Biochemist: The target is 50S ribosomal protein L35Ae from an unclassified Candidatus Bathyarchaeota, possibly one domain of it: MEAVFIGYRRGPKTQNPREVLIRVRGNPGALIGRKVYWVDPKGRRSVGVIVAKHGCGDVWRARFKRPPPPQLIGSMLQIA

The starting nanobody, numbered sequentially along its chain, is: QVQLVESGGGLVQAGGSLRLSCAASGSTSSIYWMGWYRQAPGKERELVAAINVSGGRTYYADSVKGRFTISRDNAKNTVYLQMNSLKPEDTAVYYCAAIDLRSGRRYWGQGTQVTVSS

Predicted complex (target, then binder):
């Protein structure tokens, strides 16, 4: 299952900048607790967890220790 | 499987330029990064430059910043490394690499020799 990285959770409440916004199409069901990851240019995986739905649509929040950088906005992430 | 074919290596004088190409074929739909590593004799293989295939984000090793430029063809299966202001310490075998998002697997080309004479 794949998601699109669409941005960061708003604001300079910046003490927790590890939350990102992802869009997930299809029948998402219960995604909270599912793992999601991206891969850096050295091939290293960074794993996050879907923590909440964001609003009423198909957008979710995921928490990473090492989030994708802004230049990867629009790219795919893998939901495990 | 993914096949990577490099071209453009050779012998060049210090201060000169070369352009490497890498064409990818096969099961390329989930390739996430493409780029180059290099390995000089007796040294470990090091990442030189990489480009994200969906967003165009680039990465460069500090030793090549400002001299090397990675780019990708709009057809999206070919990446280029423009190498300017070459130094003898850039001498190495250059390997094209691709990283698949879904599996995390790395694929390697056969390598192309770059030799910079002083």
């Amino acid at each position: 299952m794949e998601a699109v990285f669409i941005g960061y959770r708003r604001g300079p409440k910046t003490q927790n900048p590890r939350e990102v916004l992802i869009r997930v199409r299809g029948n998402p069901g219960a995604l909270i607790g599912r793992k999601v990851y991206w891969v850096d240019p050295k091939g290293r995986r960074s794993v996050g967890v879907i923590v909440a739905k964001h609003g009423c649509g198909d957008v979710w929040r995921a928490r990473f220790k090492r989030p994708p950088p802004p230049q990867l906005i629009g790219s795919m992430l893998q939901i495990a | 499987q993914v096949q990577l074919v490099e071209s453009g290596g050779g012998l060049v004088q210090a201060g000169g330029s070369l352009r490497l190409s890498c064409a990818a074929s096969g099961s390329t739909s989930s390739i996430y990064w493409m780029g180059w590593y290099r390995q000089a004799p007796g040294k470990e293989r090091e990442l030189v430059a990489a480009i994200n295939v969906s967003g165009g984000r680039t990465y460069y090793a500090d030793s090549v910043k400002g001299r090397f430029t990675i780019s990708r063809d709009n057809a999206k299966n070919t990446v280029y490394l423009q190498m300017n202001s070459l130094k003898p310490e850039d001498t190495a075998v250059y390997y094209c690499a691709a990283i698949d998002l879904r599996s995390g697997r790395r694929y390697w080309g056969q390598g192309t020799q770059v030799t910079v004479s002083s």

Structural biologist: All the structures and binding effects here are computed predictions rather than measurements.

Biochemist: How does G104->A in the binder affect the favourability of binding?

Structural biologist: It is predicted to go up. The CDR3 glycine has no steady target contact, whereas alanine rests against target R45, plausibly adding a little nonpolar packing. This candidate becomes the parent sequence.

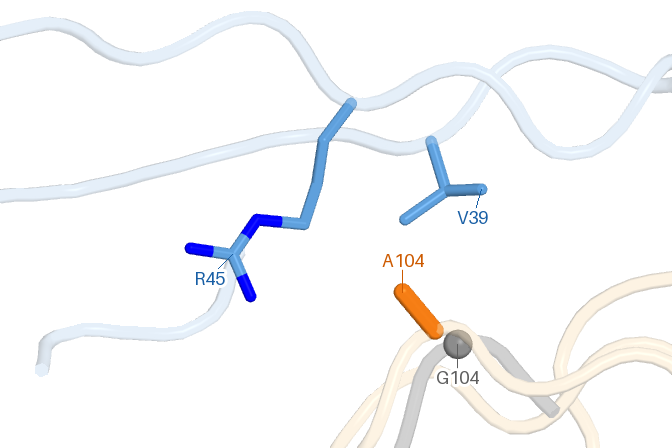
G104->A beside target V39 and R45, with the old side chain gray, the new one orange and target residues blue. The close-ups each come from a single predicted structure, whose polar contacts are dashed; a bond that most other predictions lack is treated as absent in the text.

Biochemist: True or false: D100->S + L101->Y would cost some binding.

Structural biologist: True, the predicted loss is large. In the parent's CDR3, D100 has no steady target contact, while L101 lies against target M76 and Q78 and makes a backbone hydrogen bond to target Y37. The candidate cannot be placed reliably on the target, and this pair alone cannot separate the substitutions' effects.

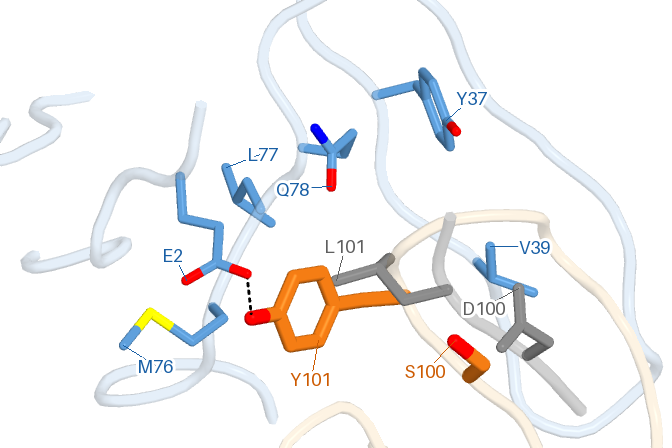
D100->S + L101->Y near target Y37, M76 and Q78.

Biochemist: Does A104->L make it a weaker binder?

Structural biologist: No, predicted binding is about unchanged. Leucine keeps target R45 and reaches target Y37, and binder L101 gains packing with target Y37 and V39. However, binder L47 leaves target K42 and binder I99 leaves target G43, so gains and losses may cancel. Alanine stays.

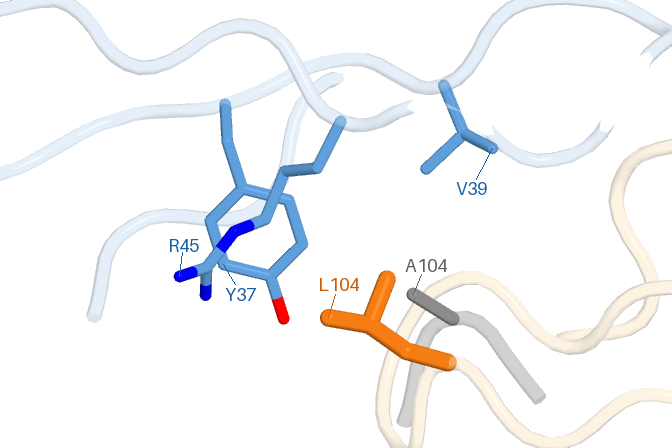
A104->L with target Y37, V39 and R45.

Biochemist: How does L101->Y alone change affinity?

Structural biologist: The prediction is a sharp drop. Leucine's fit against target M76 and Q78 gives way to no dependable bound arrangement, even with binder D100 intact. The larger, rigid ring may suit this surface poorly.

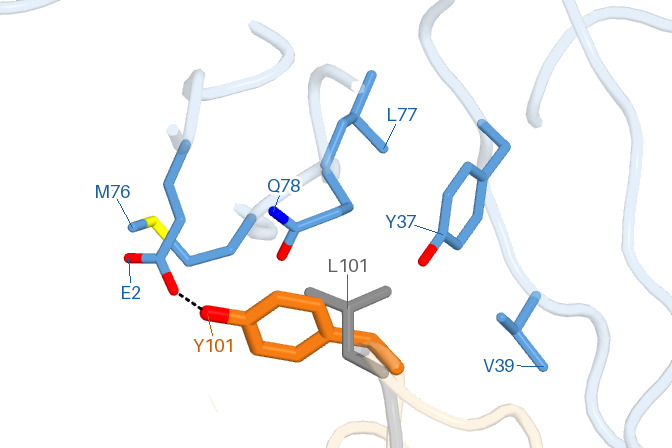
L101->Y beside target E2, M76 and Q78.

Biochemist: Would S54->L give a stronger or a weaker candidate?

Structural biologist: Weaker, the predictions suggest. This CDR2 serine only grazes target S75 and M76. Leucine packs against M76, and binder R102 gains a salt bridge to target E2, so the contacts do not explain the decline.

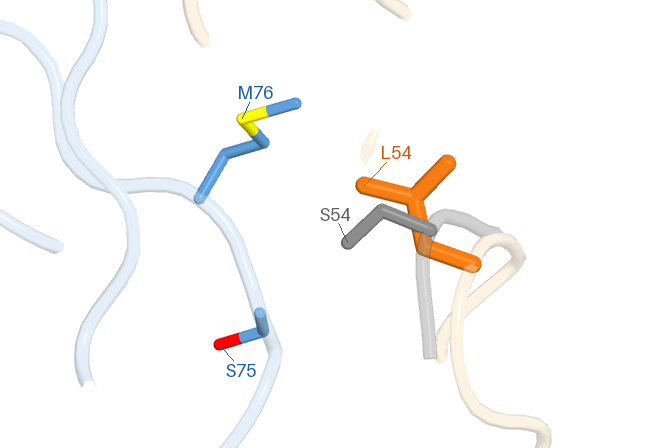
S54->L next to target S75 and M76.

Biochemist: Is binding impaired by I99->L?

Structural biologist: Yes, it is predicted to be impaired. This CDR3 residue keeps target G43 but trades target P41 for V39. The salt bridge from binder R102 to target E2 also appears, without making up the difference. Isoleucine's branching near the backbone may fit better beside the proline.

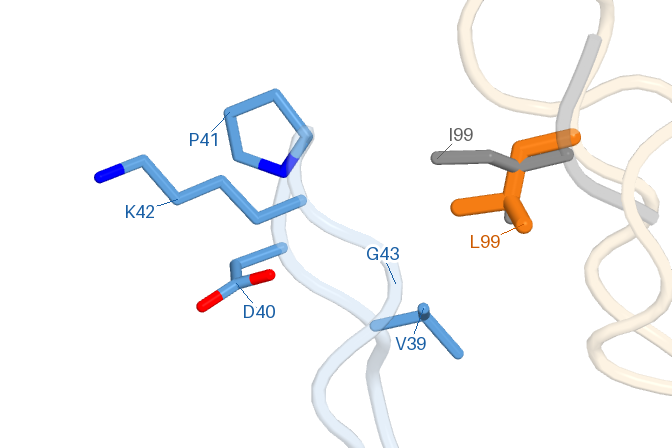
I99->L with target V39, P41 and G43.

Biochemist: What happens to the favourability of binding with G55->S + L101->Y?

Structural biologist: It falls steeply in the predictions. Binder G55, in CDR2, has no steady contact to lose, while L101 again gives up its place by target M76 and Q78, and no trustworthy complex emerges. Tyrosine alone does similar harm, so this says little about the serine.

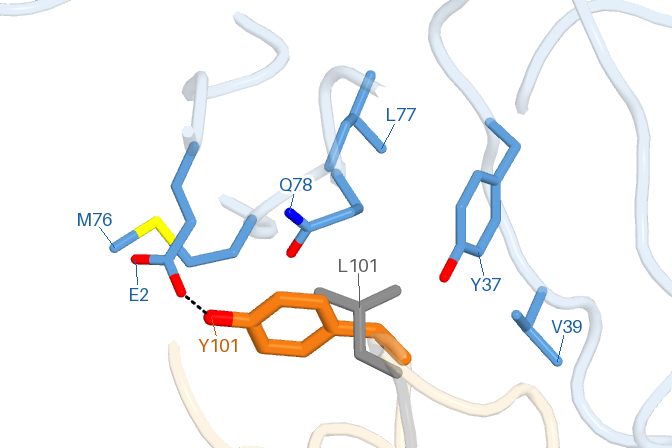
The L101->Y substitution of this pair, near target Y37, M76 and Q78.

Biochemist: True or false: L101->F would cost some binding.

Structural biologist: True, computed binding is far weaker. There is no reliable placement to compare with leucine's packing against target M76 and Q78. Phenylalanine lacks tyrosine's hydroxyl, which suggests that the aromatic ring itself is the difficulty.

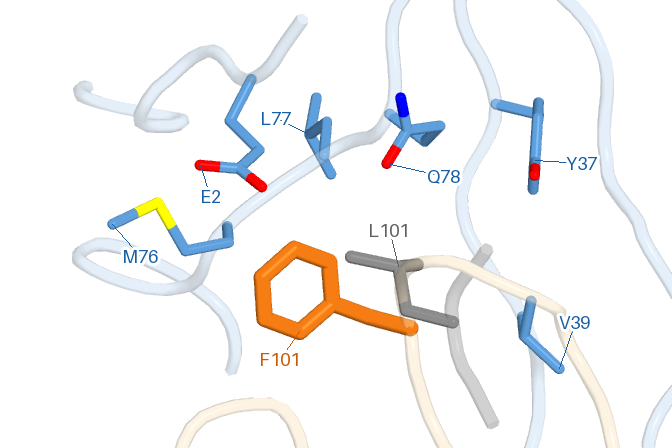
L101->F beside target M76, L77 and Q78.

Biochemist: Does Y32->M + L101->Y make a weaker binder?

Structural biologist: Yes, weaker as modelled. In CDR1, Y32 packs against target V39, S75 and M76, hydrogen bonding to S75 and the M76 backbone. Methionine loses those bonds and merely brushes that patch.

Binder Y101 does find a position here, touching target M76 and hydrogen bonding to target E2. Binder R102 gains a salt bridge to E2 and I99 reaches target K42, but the backbone bonds from positions 101 and 102 to target Y37 disappear. The decline is milder than with L101->Y alone, so it cannot simply be blamed on methionine.

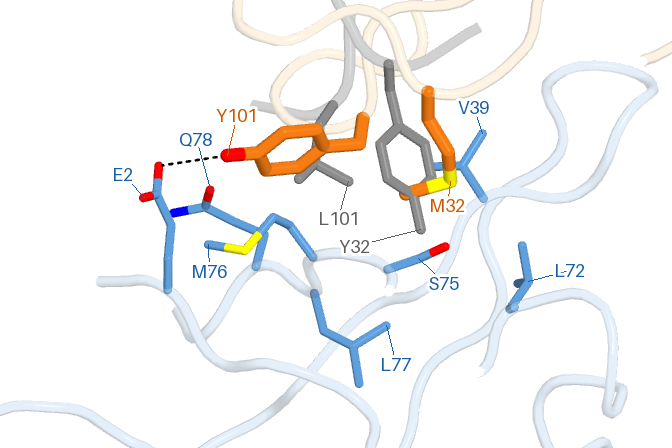
Y32->M + L101->Y with target E2, V39, S75 and M76.

Biochemist: How does S54->R + A104->G change affinity?

Structural biologist: It is expected to lower it greatly. A long, charged side chain replaces the serine skimming target S75 and M76, and glycine removes the methyl that meets target R45. Either could matter, but without a credible bound structure the cause stays open.

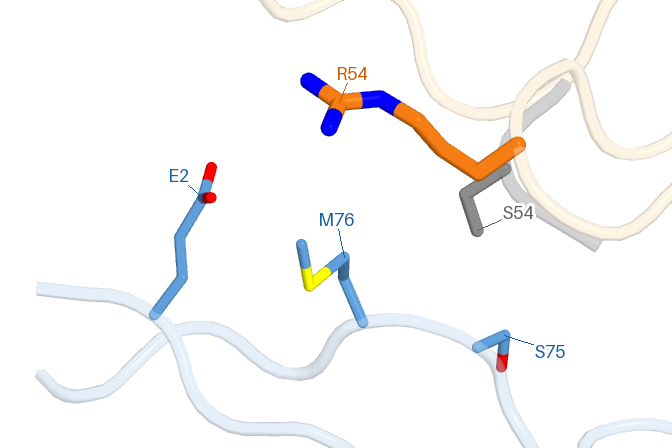
S54->R, overlaid on the parent's pose, near target E2, S75 and M76.

Biochemist: Would Y59->V be a stronger or a weaker candidate?

Structural biologist: Neither; it looks equivalent in the predictions. The CDR2 tyrosine rests on target P41, which the shorter valine scarcely reaches. Binder framework residue L47 loses target P41 and K42, but the binder's own Y37 gains a hydrogen bond to the P41 backbone, perhaps compensating. The parent sequence keeps Y59.

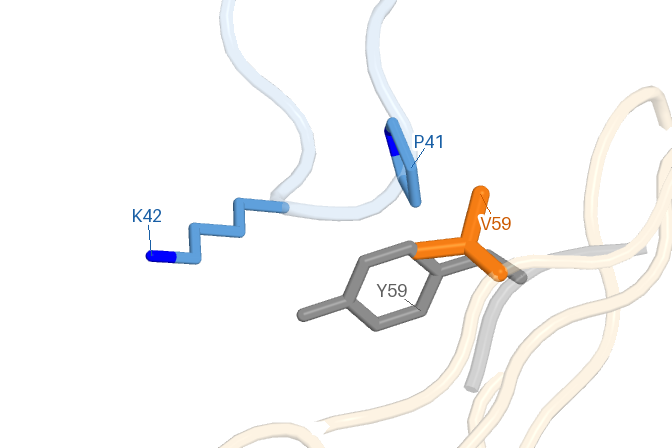
Y59->V beside target P41 and K42.

Biochemist: Is binding impaired by I99->V + R106->G?

Structural biologist: Yes, severely, by prediction. In the parent's CDR3, I99 contacts target P41 and G43, and R106 hydrogen bonds to the backbone of target K42. Shortening both may loosen the hold on that stretch, though the candidate's placement is too uncertain to show its contacts.

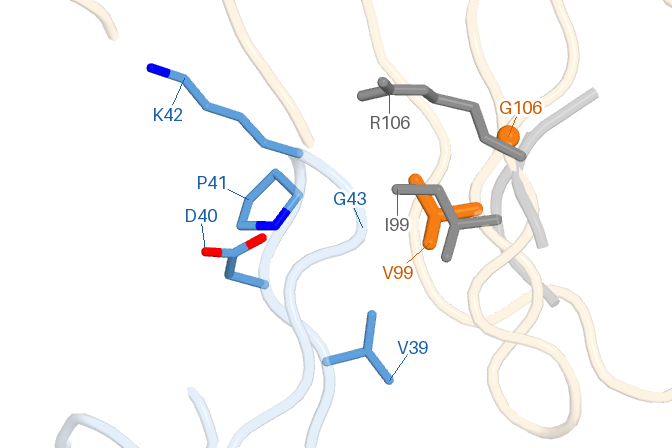
I99->V + R106->G along target V39 through G43.

Biochemist: Does N52->D + I99->L weaken the binder?

Structural biologist: Yes, it is predicted to be much weaker, with no convincing bound arrangement. In the parent, CDR2 residue N52 lies against target L72, and I99 against target P41 and G43. The drop exceeds that of I99->L alone, perhaps because aspartate puts a charge beside a nonpolar leucine.

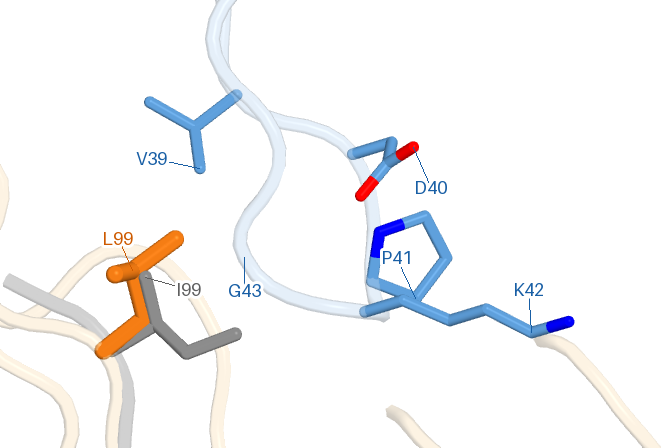
I99->L, superimposed on the parent's pose, with target V39, P41 and G43.

Biochemist: How does L101->I change affinity?

Structural biologist: The predictions leave it about unchanged. Isoleucine keeps the backbone bond to target Y37 and the contact with Q78, exchanging target M76 for L77, while binder A104 loses target R45. An aliphatic side chain of the same size seems tolerated where rings are not. Leucine stays.

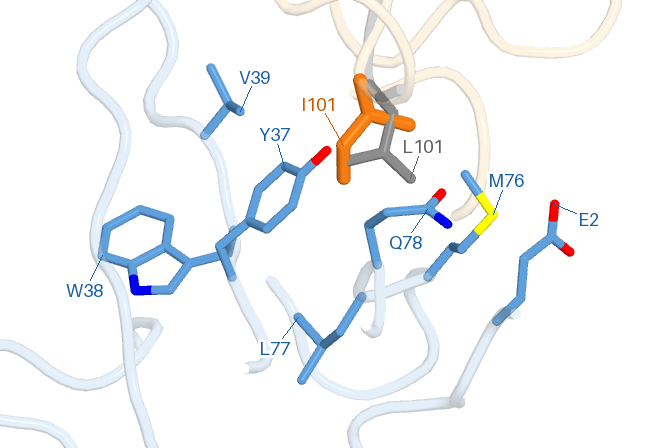
L101->I with target Y37, M76, L77 and Q78.

Biochemist: Would G55->S + R57->G make a stronger or a weaker candidate?

Structural biologist: Much stronger, according to the predictions. Before, binder R57 packs against target Q71 and L72 and hydrogen bonds to the Q71 backbone, while G55 has no steady contact. Afterwards, S55 supplies that bond and nestles against target L72 and S75, and G57 hardly meets Q71.

A short serine may let CDR2 hold this helical patch without the cost of ordering a flexible arginine, although neither substitution is tested alone. Both join A104 in the new parent sequence.

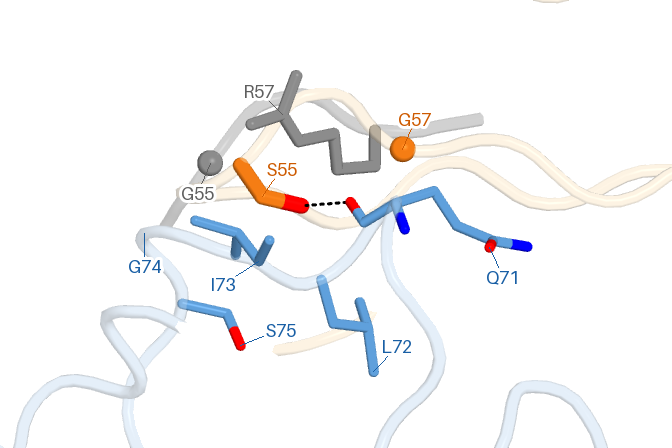
G55->S + R57->G beside target Q71, L72 and S75.

Biochemist: Is binding impaired by G57->E?

Structural biologist: Yes, modelled binding is impaired. Glutamate makes fuller contact with target Q71 than glycine does, but binder S55 loses its bond to the Q71 backbone and its packing with target L72. A side chain at 57 may compete with the serine for this spot.

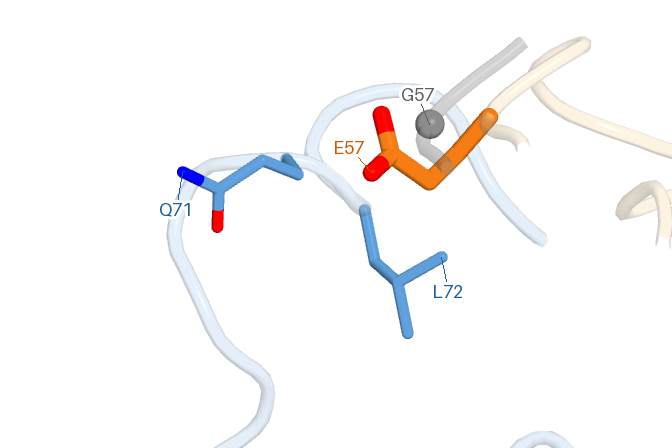
G57->E next to target Q71 and L72.

Biochemist: How does L101->Y affect the favourability of binding in this parent sequence?

Structural biologist: It is computed to go down. Tyrosine keeps target M76 but gives up Q78 to touch and hydrogen bond with target E2. That polar contact apparently does not repay the loss of leucine's fit.

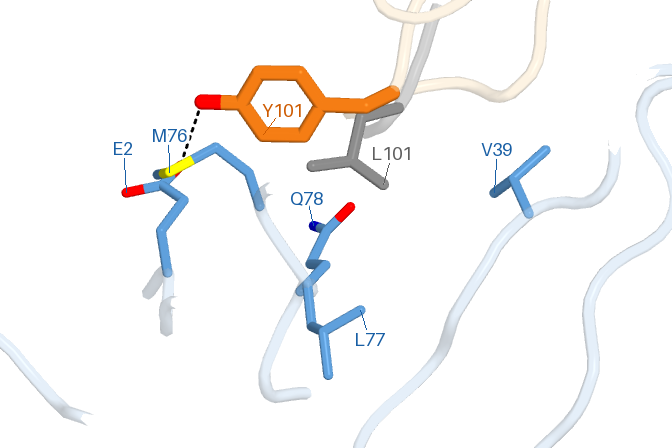
L101->Y with target E2, M76 and Q78.

Biochemist: True or false: S54->L + L101->Y would cost some binding.

Structural biologist: True, a loss is predicted. Binder S54 only skims target G74, S75 and M76; leucine presses against S75 and M76, while binder S55 loses its contact with S75. Tyrosine again exchanges target Q78 for E2. Each substitution is unfavourable alone in earlier candidates, but their shares here are unclear, and neither is kept.

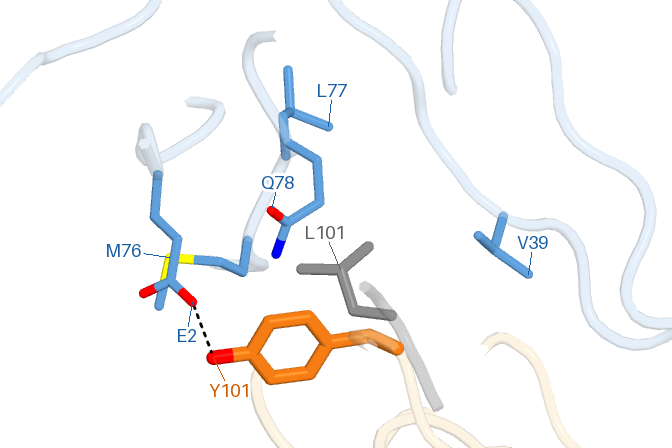
The L101->Y substitution of this pair, beside target E2, M76 and Q78.

Biochemist: Which sequence comes out best overall?

Structural biologist: The one carrying G55->S + R57->G + G104->A. Its predicted binding is far better than the starting nanobody's, with moderate confidence in the modelled interface: QVQLVESGGGLVQAGGSLRLSCAASGSTSSIYWMGWYRQAPGKERELVAAINVSSGGTYYADSVKGRFTISRDNAKNTVYLQMNSLKPEDTAVYYCAAIDLRSARRYWGQGTQVTVSS

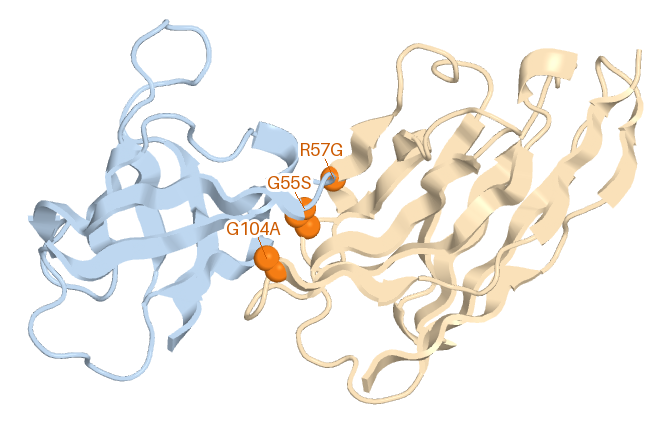
The final complex, with the target pale blue, the binder pale orange and side chains that differ from the start as orange spheres.

Biochemist: What does this target want from a binder?

Structural biologist: The predictions favour compact packing and hydrogen bonds to the target's backbone. In CDR1, aromatic Y32 bonds to target S75 and M76, while W33 bonds to the backbone of target V39 and D40 and packs against D40, P41 and L72. Neither binder residue is varied alone, so their importance is inferred from contacts.

In CDR2, they favour small, polar S55 paired with G57 beside target Q71 and L72, with neutral N52 and small S54 retained. Binder L47, Y59, I99 and R106 hold the target's P41 and K42 loop, where isoleucine is preferred to leucine at 99 and valine is tolerated at 59. In CDR3, position 101 suits leucine or isoleucine against the target strand from M76 to Q78, and alanine suffices at 104 beside target R45.

The predictions argue against phenylalanine or tyrosine at binder position 101, leucine at 54, glutamate at 57, and shortening 99 and 106 together. An added salt bridge or hydrogen bond to target E2 is not enough to improve any of these candidates.